The target was a bacterial HPr family phosphocarrier protein.

Target sequence: MPRVEAKVEISNKMGLHARPSTQIATTASRFSSDIHIGKDEMVVDAKSVLELLMLAAECGTELVITAEGDDAKVAVAALVELVKGRFGELDVDA

Starting minibinder sequence: MEDIKAFLKEEEEDEDFLELLIKVEKEADKGNENVIELMEQFLDRIEKLSEKSRMKILEYIKKNKHLKKLLEIVIKREEEKED

In silico complex, binder last:
Amino acid sequence: MPRVEAKVEISNKMGLHARPSTQIATTASRFSSDIHIGKDEMVVDAKSVLELLMLAAECGTELVITAEGDDAKVAVAALVELVKGRFGELDVDA
Amino acid sequence: MEDIKAFLKEEEEDEDFLELLIKVEKEADKGNENVIELMEQFLDRIEKLSEKSRMKILEYIKKNKHLKKLLEIVIKREEEKED
């Protein structure tokens, strides 16, 4: 089965709080691939909002998105775009 | 079974957090809506925990379907507040 991996940095000021975590889980759930997001030694299910919150990922954190499945490439691309788009948040402070 | 408390004590996490965890379990067993407010306090404290503690707590939550479901409700309430 295809396996795709990408690294992306969180750049929204609040990090992975409830709204961005929900957006990730909702987006990831559209795909059939097994999708995981890693921070340091902690790896969580990208389809679970609770697990995403447990990462406690702050602005500036590098995430590793891993997908394995037939749609892994498009799944990773969608999640990378979501993170690069800062979850639609306007963080203009400093 | 209930070894997560021993693990957190070994990691020297705050006793206040350990007491909060005990209350969450106790109220979850009763089925009280009070557990929602306790779980909100629990989620607010997560970022202060060590990574090892967060990983261990996540393992515990994944084994406890009732607690996981309650936490998902709390997360939805937090999301609504952020909009």

All structures and binding effects described here were predicted computationally, not measured.

Step 1 applied p.Glu47Thr + p.Ile75Tyr + p.Glu78Asp to the starting binder, the first template (best design so far). Ile75 had rested against target Val49, Leu50 and Leu53, while the glutamates grazed target Ala56 and Ala18. The edits were expected to hurt and were dropped. Tyr75 kept the same partners, but both shortened side chains lost theirs, perhaps for lack of reach.

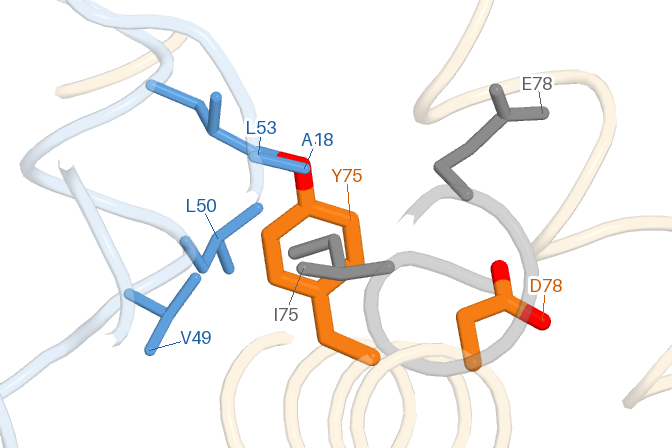
Binder edits p.Ile75Tyr + p.Glu78Asp, with old side chains gray, new ones orange, and target Ala18, Val49, Leu50 and Leu53 blue. Dashes in these pictures mark polar contacts in a single prediction; the description keeps to bonds found in a majority of the models.

Step 2 tried p.Ile46Lys + p.Glu51Gln + p.Arg54His + p.Lys68Arg. Ile46 and Arg54 had met target Met54, Glu51 target Met42, and Lys68, faintly, target Leu50. Expected to hurt badly, the set was discarded. No reliable binding pose emerged, possibly because lysine brought charge to a hydrophobic contact and histidine lacked arginine's reach.

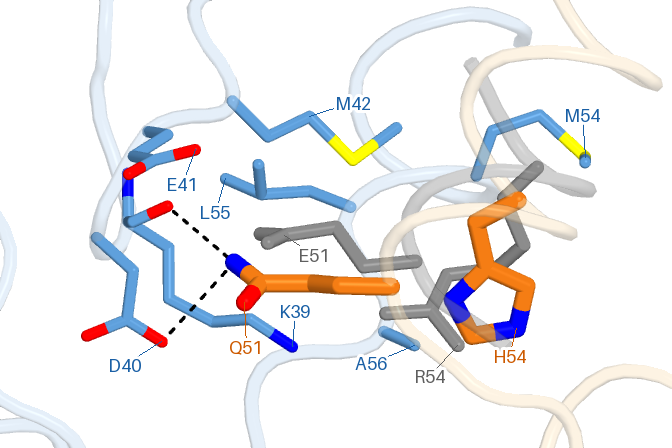
Edits p.Glu51Gln + p.Arg54His beside target Asp40, Glu41, Met42 and Met54.

Step 3 was p.Glu47Asp + p.Arg54Leu + p.Lys62Ser. Glu47 had brushed target Ala56, Arg54 had hydrogen-bonded to the target's Met54 backbone, and Lys62 had touched target Glu51. This was expected to hurt severely, so the template stayed. The binder could not be placed confidently, perhaps partly because leucine's side chain cannot donate that hydrogen bond.

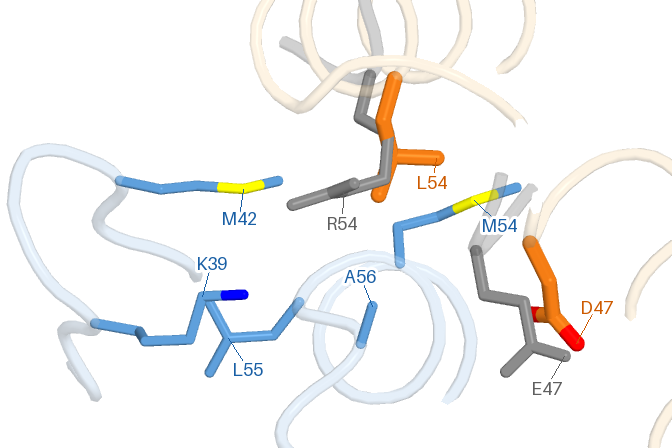
Edits p.Arg54Leu + p.Glu47Asp near target Met42, Met54 and Ala56.

Step 4 introduced p.Lys68Trp + p.Glu78Gly + p.Asp83Glu. Lys68 and Glu78 had skimmed target Leu50 and Ala18, and Asp83 had formed a salt bridge with target Arg19. The combination was expected to hurt greatly and was dropped. Its pose was too uncertain to explain why, though glycine may have loosened the fourth helix.

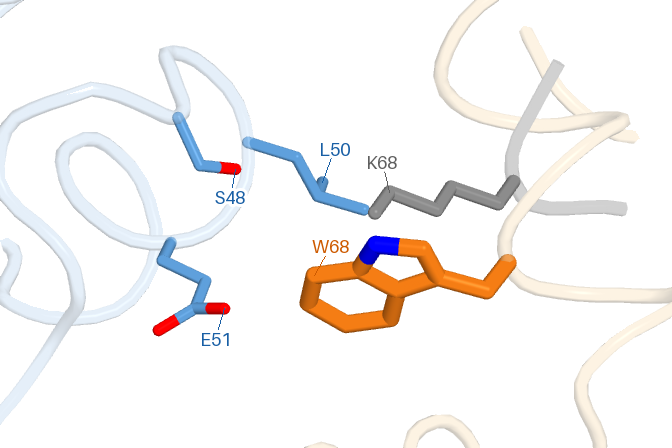
Edit p.Lys68Trp beside target Ser48, Leu50 and Glu51.

Step 5 made p.Ile75Lys + p.Glu79Lys + p.Glu82Ile. Ile75 had covered the target's Leu50 patch, Glu79 had met target Ala18, Arg19 and Thr22, and Glu82 had hydrogen-bonded to target His17 and nearby backbone. These edits, expected to hurt badly, were rejected. No dependable complex was found. Lysines plausibly suited neither the hydrophobic patch nor the target's positive Arg19.

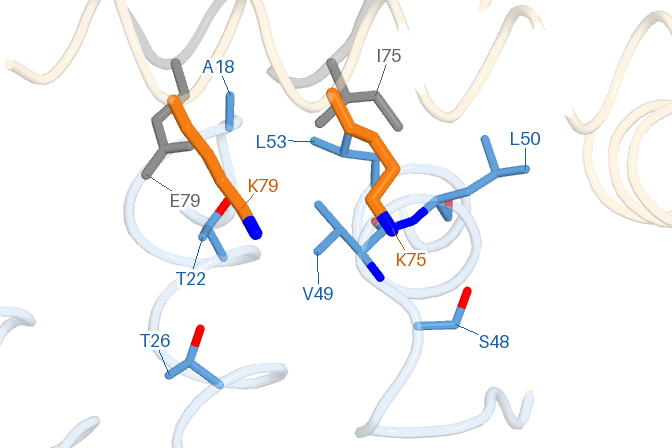
Edits p.Ile75Lys + p.Glu79Lys, laid onto the earlier pose, near target Ala18, Thr22, Val49 and Leu50.

Step 6 tested p.Ile61Met + p.Lys62Gln + p.Glu82Asp, at positions touching target Leu50, Glu51 and His17, respectively. It was expected to hurt and was not kept. Met61 retained its partner, Gln62 made only faint contact, and Asp82 lost its hydrogen bonds, probably being too short. Binder Asp83 also lost its salt bridge, although Lys68 gained one with target Glu51.

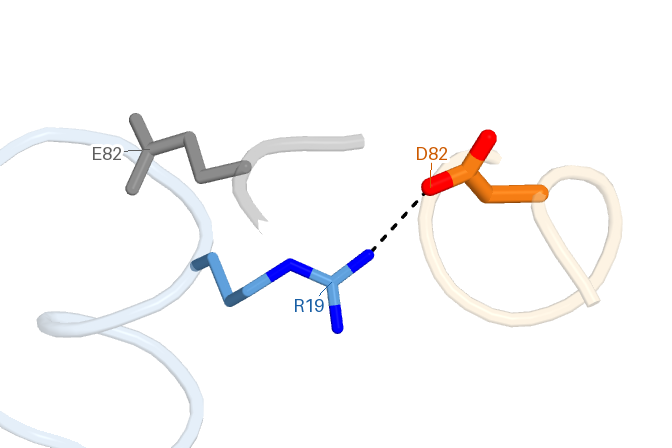
Edit p.Glu82Asp near target Arg19, with the old binder laid onto the new pose.

Step 7 paired p.Glu51Arg + p.Ile61Tyr. Binder Glu51 had lain against target Met42, near the target's acidic Asp40 and Glu41, and Ile61 against target Leu50. The pair was expected to hurt severely and was dropped. Despite arginine's complementary charge, no convincing pose remained, and either larger side chain may have crowded the interface.

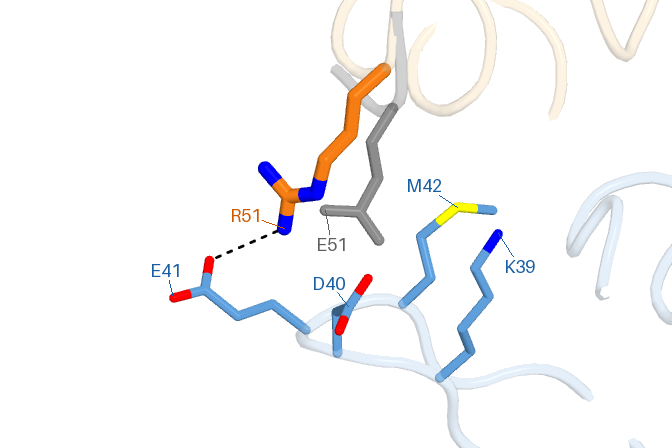
Edit p.Glu51Arg beside target Lys39, Asp40, Glu41 and Met42.

Step 8 paired p.Lys62Arg + p.Lys68Tyr. Lys62 had touched target Glu51, and Lys68 had just reached target Leu50. This was expected to help and became the template. Arg62 formed a salt bridge with target Glu51 and a hydrogen bond to the target's Val43 backbone. Tyr68 lay against target Leu50 and Glu51, hydrogen-bonding to target Ser48 and Glu51. This polar network likely explained the gain, though neither edit was tested alone.

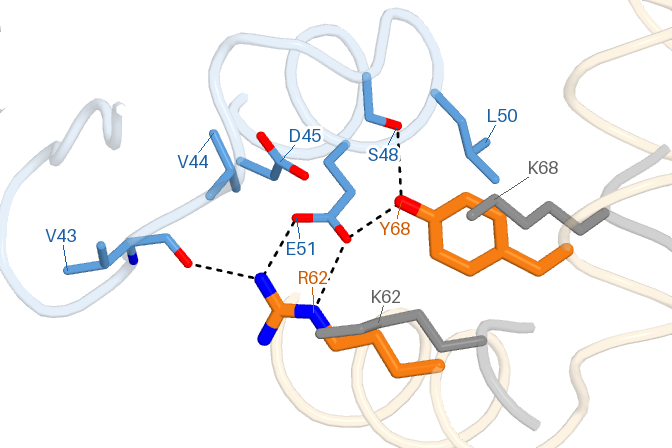
Edits p.Lys68Tyr + p.Lys62Arg beside target Val43, Ser48, Leu50 and Glu51.

Step 9 applied p.Met39Gln + p.Leu71Met + p.Glu72His + p.Glu79Leu. The first three positions had bordered target Leu50, Glu72 also hydrogen-bonding to target Ser48, while Glu79 had grazed target Arg19 and Thr22. Expected to hurt, the set was dropped. Met71 and His72 preserved their contacts and Leu79 met target Ala18 and Thr22, but Gln39 disengaged and Arg54 lost a hydrogen bond to the target's Leu55 backbone. No single cause stood out.

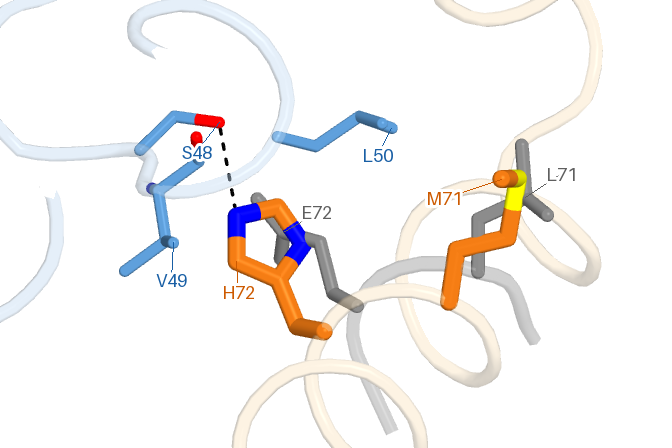
Edits p.Glu72His + p.Leu71Met near target Ser48, Val49 and Leu50.

Step 10 was p.Leu43Glu + p.Leu71Val + p.Glu79Asp. The leucines had contacted target Leu53 and Leu50, and Glu79 had brushed target Arg19. The edits were expected to hurt, leaving the template unchanged. Asp79 gained a salt bridge to target Arg19, Val71 kept its partner, and Glu43 switched to target His17 and Ala18. Losing leucine's hydrophobic bulk may have outweighed the new polar contacts.

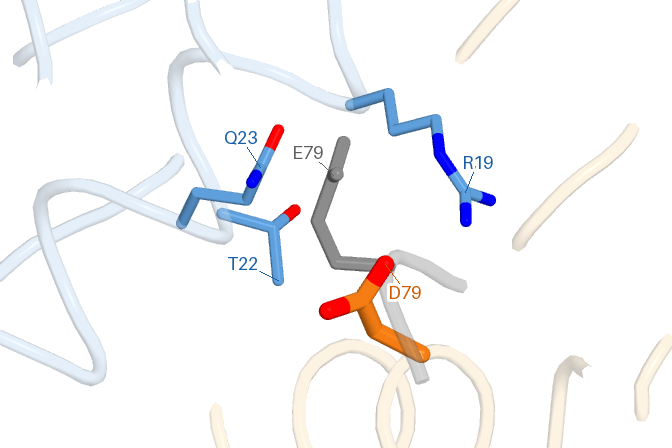
Edit p.Glu79Asp near target Arg19, Thr22 and Gln23, with the old binder laid onto the new pose.

Step 11 tried p.Ile57Phe + p.Tyr68Met + p.Glu72Asp. Ile57 had touched target Met54, and Tyr68 and Glu72 had both hydrogen-bonded to target Ser48. The variant was expected to hurt and was set aside. Phe57 kept its partner, Met68 touched target Glu51 without hydrogen bonding, and Asp72 lost steady contact, suggesting that the polar bonds mattered.

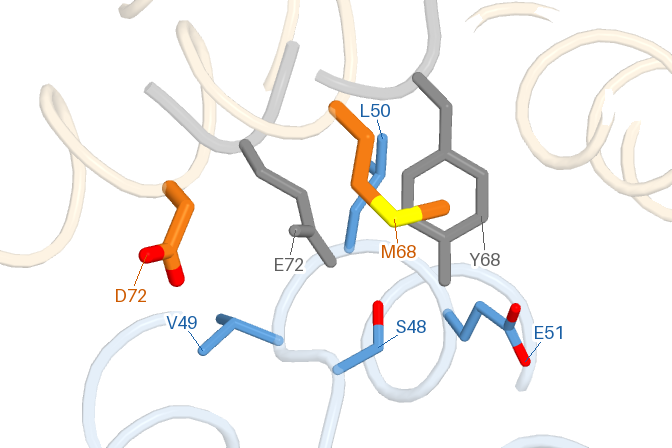
Edits p.Tyr68Met + p.Glu72Asp beside target Ser48, Leu50 and Glu51.

Step 12 made p.Glu47Thr + p.Glu51Gln + p.Glu79Ile + p.Asp83Gln. Binder Glu51 had sat on target Met42 near target Asp40, Glu47 and Glu79 had made only glancing contacts, and Asp83 no steady one. Together the edits were expected to help, and all entered the template. Gln51 kept its packing, Ile79 met target Thr22, and Thr47 skimmed target Leu53 and Ala56. Less negative charge overall may have suited the target's acidic patch.

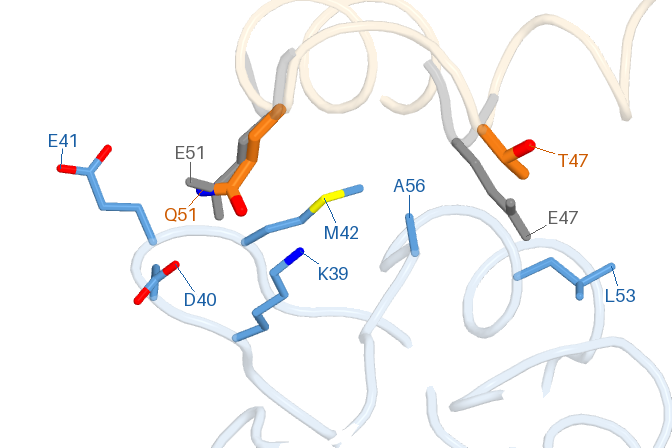
Edits p.Glu51Gln + p.Glu47Thr near target Asp40, Met42, Leu53 and Ala56.

Step 13 introduced p.Phe17Leu + p.Glu27Ala + p.Ile75Thr. Only Ile75 had steadily touched the target, at Val49, Leu50 and Leu53. Expected to help, this became the template. Thr75 merely brushed that patch, while binder Glu72 gained packing against target Ser48. The smaller side chain may have eased the fit, but the first-helix edits could also have contributed.

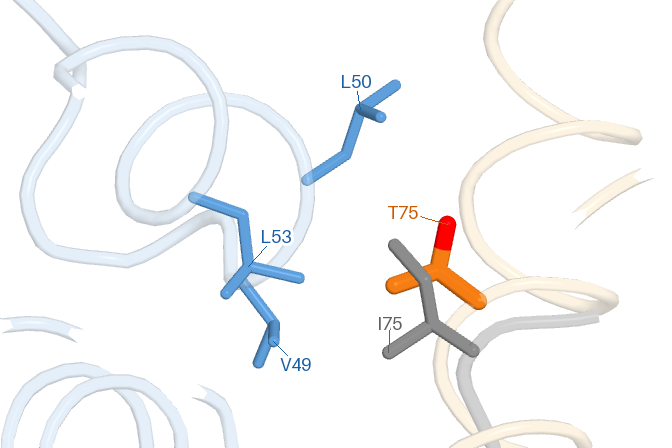
Edit p.Ile75Thr beside target Val49, Leu50 and Leu53.

Step 14 tested p.Gln51Ile + p.Arg54Trp + p.Leu58His + p.Ile79Tyr. Gln51 and Arg54 had contacted target Met42, Leu58 target Glu51 and Met54, and Ile79 target Ala18. The set was expected to hurt greatly and was rejected. No trustworthy pose remained, perhaps because the new rings disrupted packing around the target's methionines.

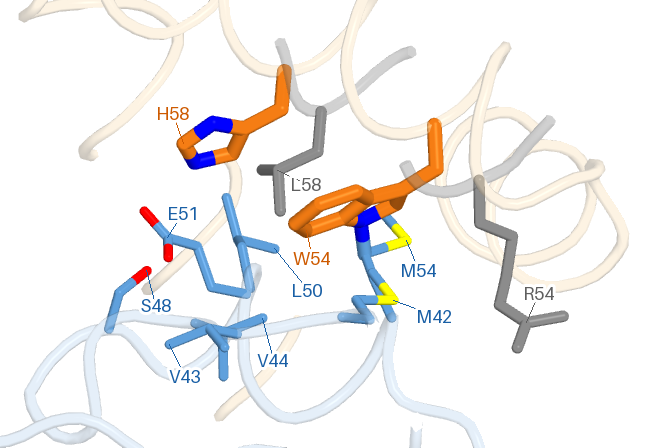
Edits p.Arg54Trp + p.Leu58His near target Met42, Glu51 and Met54.

Step 15 applied p.Leu8Ile + p.Asp14Ile + p.Ile22Ala to first-helix positions without steady target contact. The edits were expected to help and joined the template. The new residues made no lasting contact either, so the interface did not explain the gain.

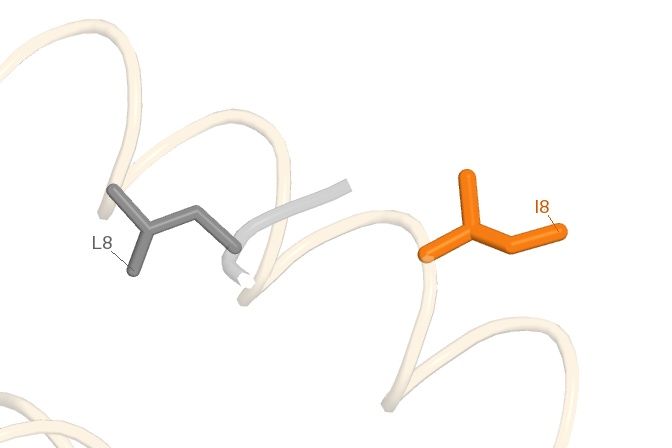
Edit p.Leu8Ile, with the old binder laid onto the new pose and no target residue near enough to draw.

Step 16 was p.Met39Trp + p.Arg62Ser + p.Glu72Leu. Met39 had grazed target Leu50, Arg62 had bonded to target Val43 and Glu51, and Glu72 to target Ser48. This was expected to hurt badly and was discarded. Trp39 rested on target Leu50, but Ser62 disengaged and Leu72 only skimmed target Val49 and Leu50. Hydrophobic contact apparently could not replace the polar anchors.

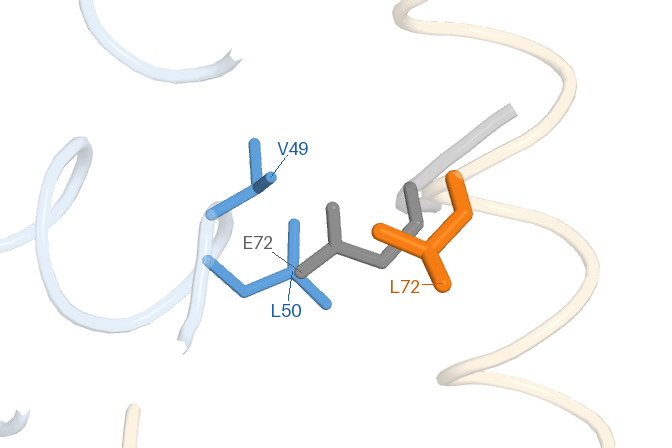
Edit p.Glu72Leu near target Val49 and Leu50, with the old binder laid onto the new pose.

Step 17 tried p.Gln41Glu + p.Ile46Val + p.Gln51Glu. Gln41 had lacked a steady partner, Ile46 had touched target Met54, and Gln51 target Met42. The edits were expected to make little difference, and the template stayed. Both packing contacts survived. Binder Glu51 gained a salt bridge to target Lys39 and a hydrogen bond to the target's Glu41 backbone, possibly offsetting repulsion from target Asp40.

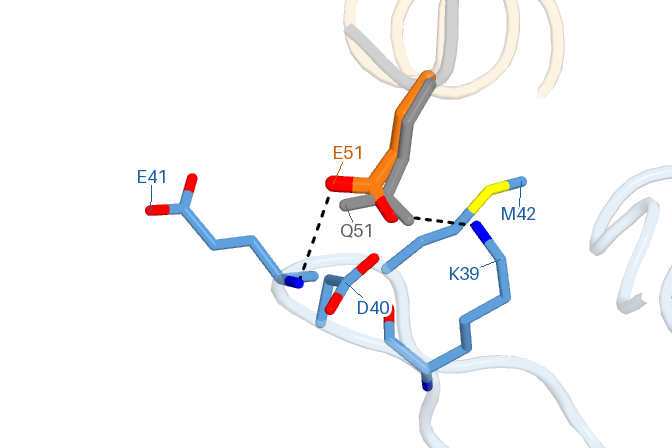
Edit p.Gln51Glu beside target Lys39, Asp40, Glu41 and Met42.

The best design carried the edits of steps 8, 12, 13 and 15. It was predicted to be far better than the start, with a confidently modelled interface.

Final sequence: MEDIKAFIKEEEEIEDLLELLAKVEKAADKGNENVIELMEQFLDRITKLSQKSRMKILEYIRKNKHLYKLLEIVTKREIEKEQ

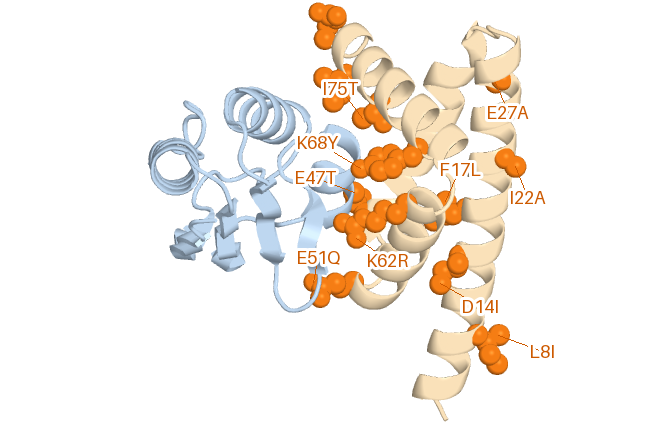
The final complex, with the target pale blue, the binder pale orange and side chains differing from the start as orange spheres.

The predictions favored a hydrophobic contact surface edged by polar anchors. Binder Ile46, Ile57, Leu58 and Ile61 gathered around target Met54, while Leu43 covered target Leu53, Leu71 target Leu50, Ile79 target Ala18, and Gln51 and Met55 target Met42. The preferred anchors were long arginines at binder positions 54 and 62, both reaching target backbone and the latter pairing with target Glu51, along with tyrosine at 68 and glutamate at 72 to hydrogen-bond with target Glu51 and Ser48. A small threonine sufficed at position 75.

The predictions disfavored replacing those anchors, putting charge at binder positions 43, 46 or 75, and adding rings along the third helix's contact face. Because every step combined edits, each single-position preference remained an inference.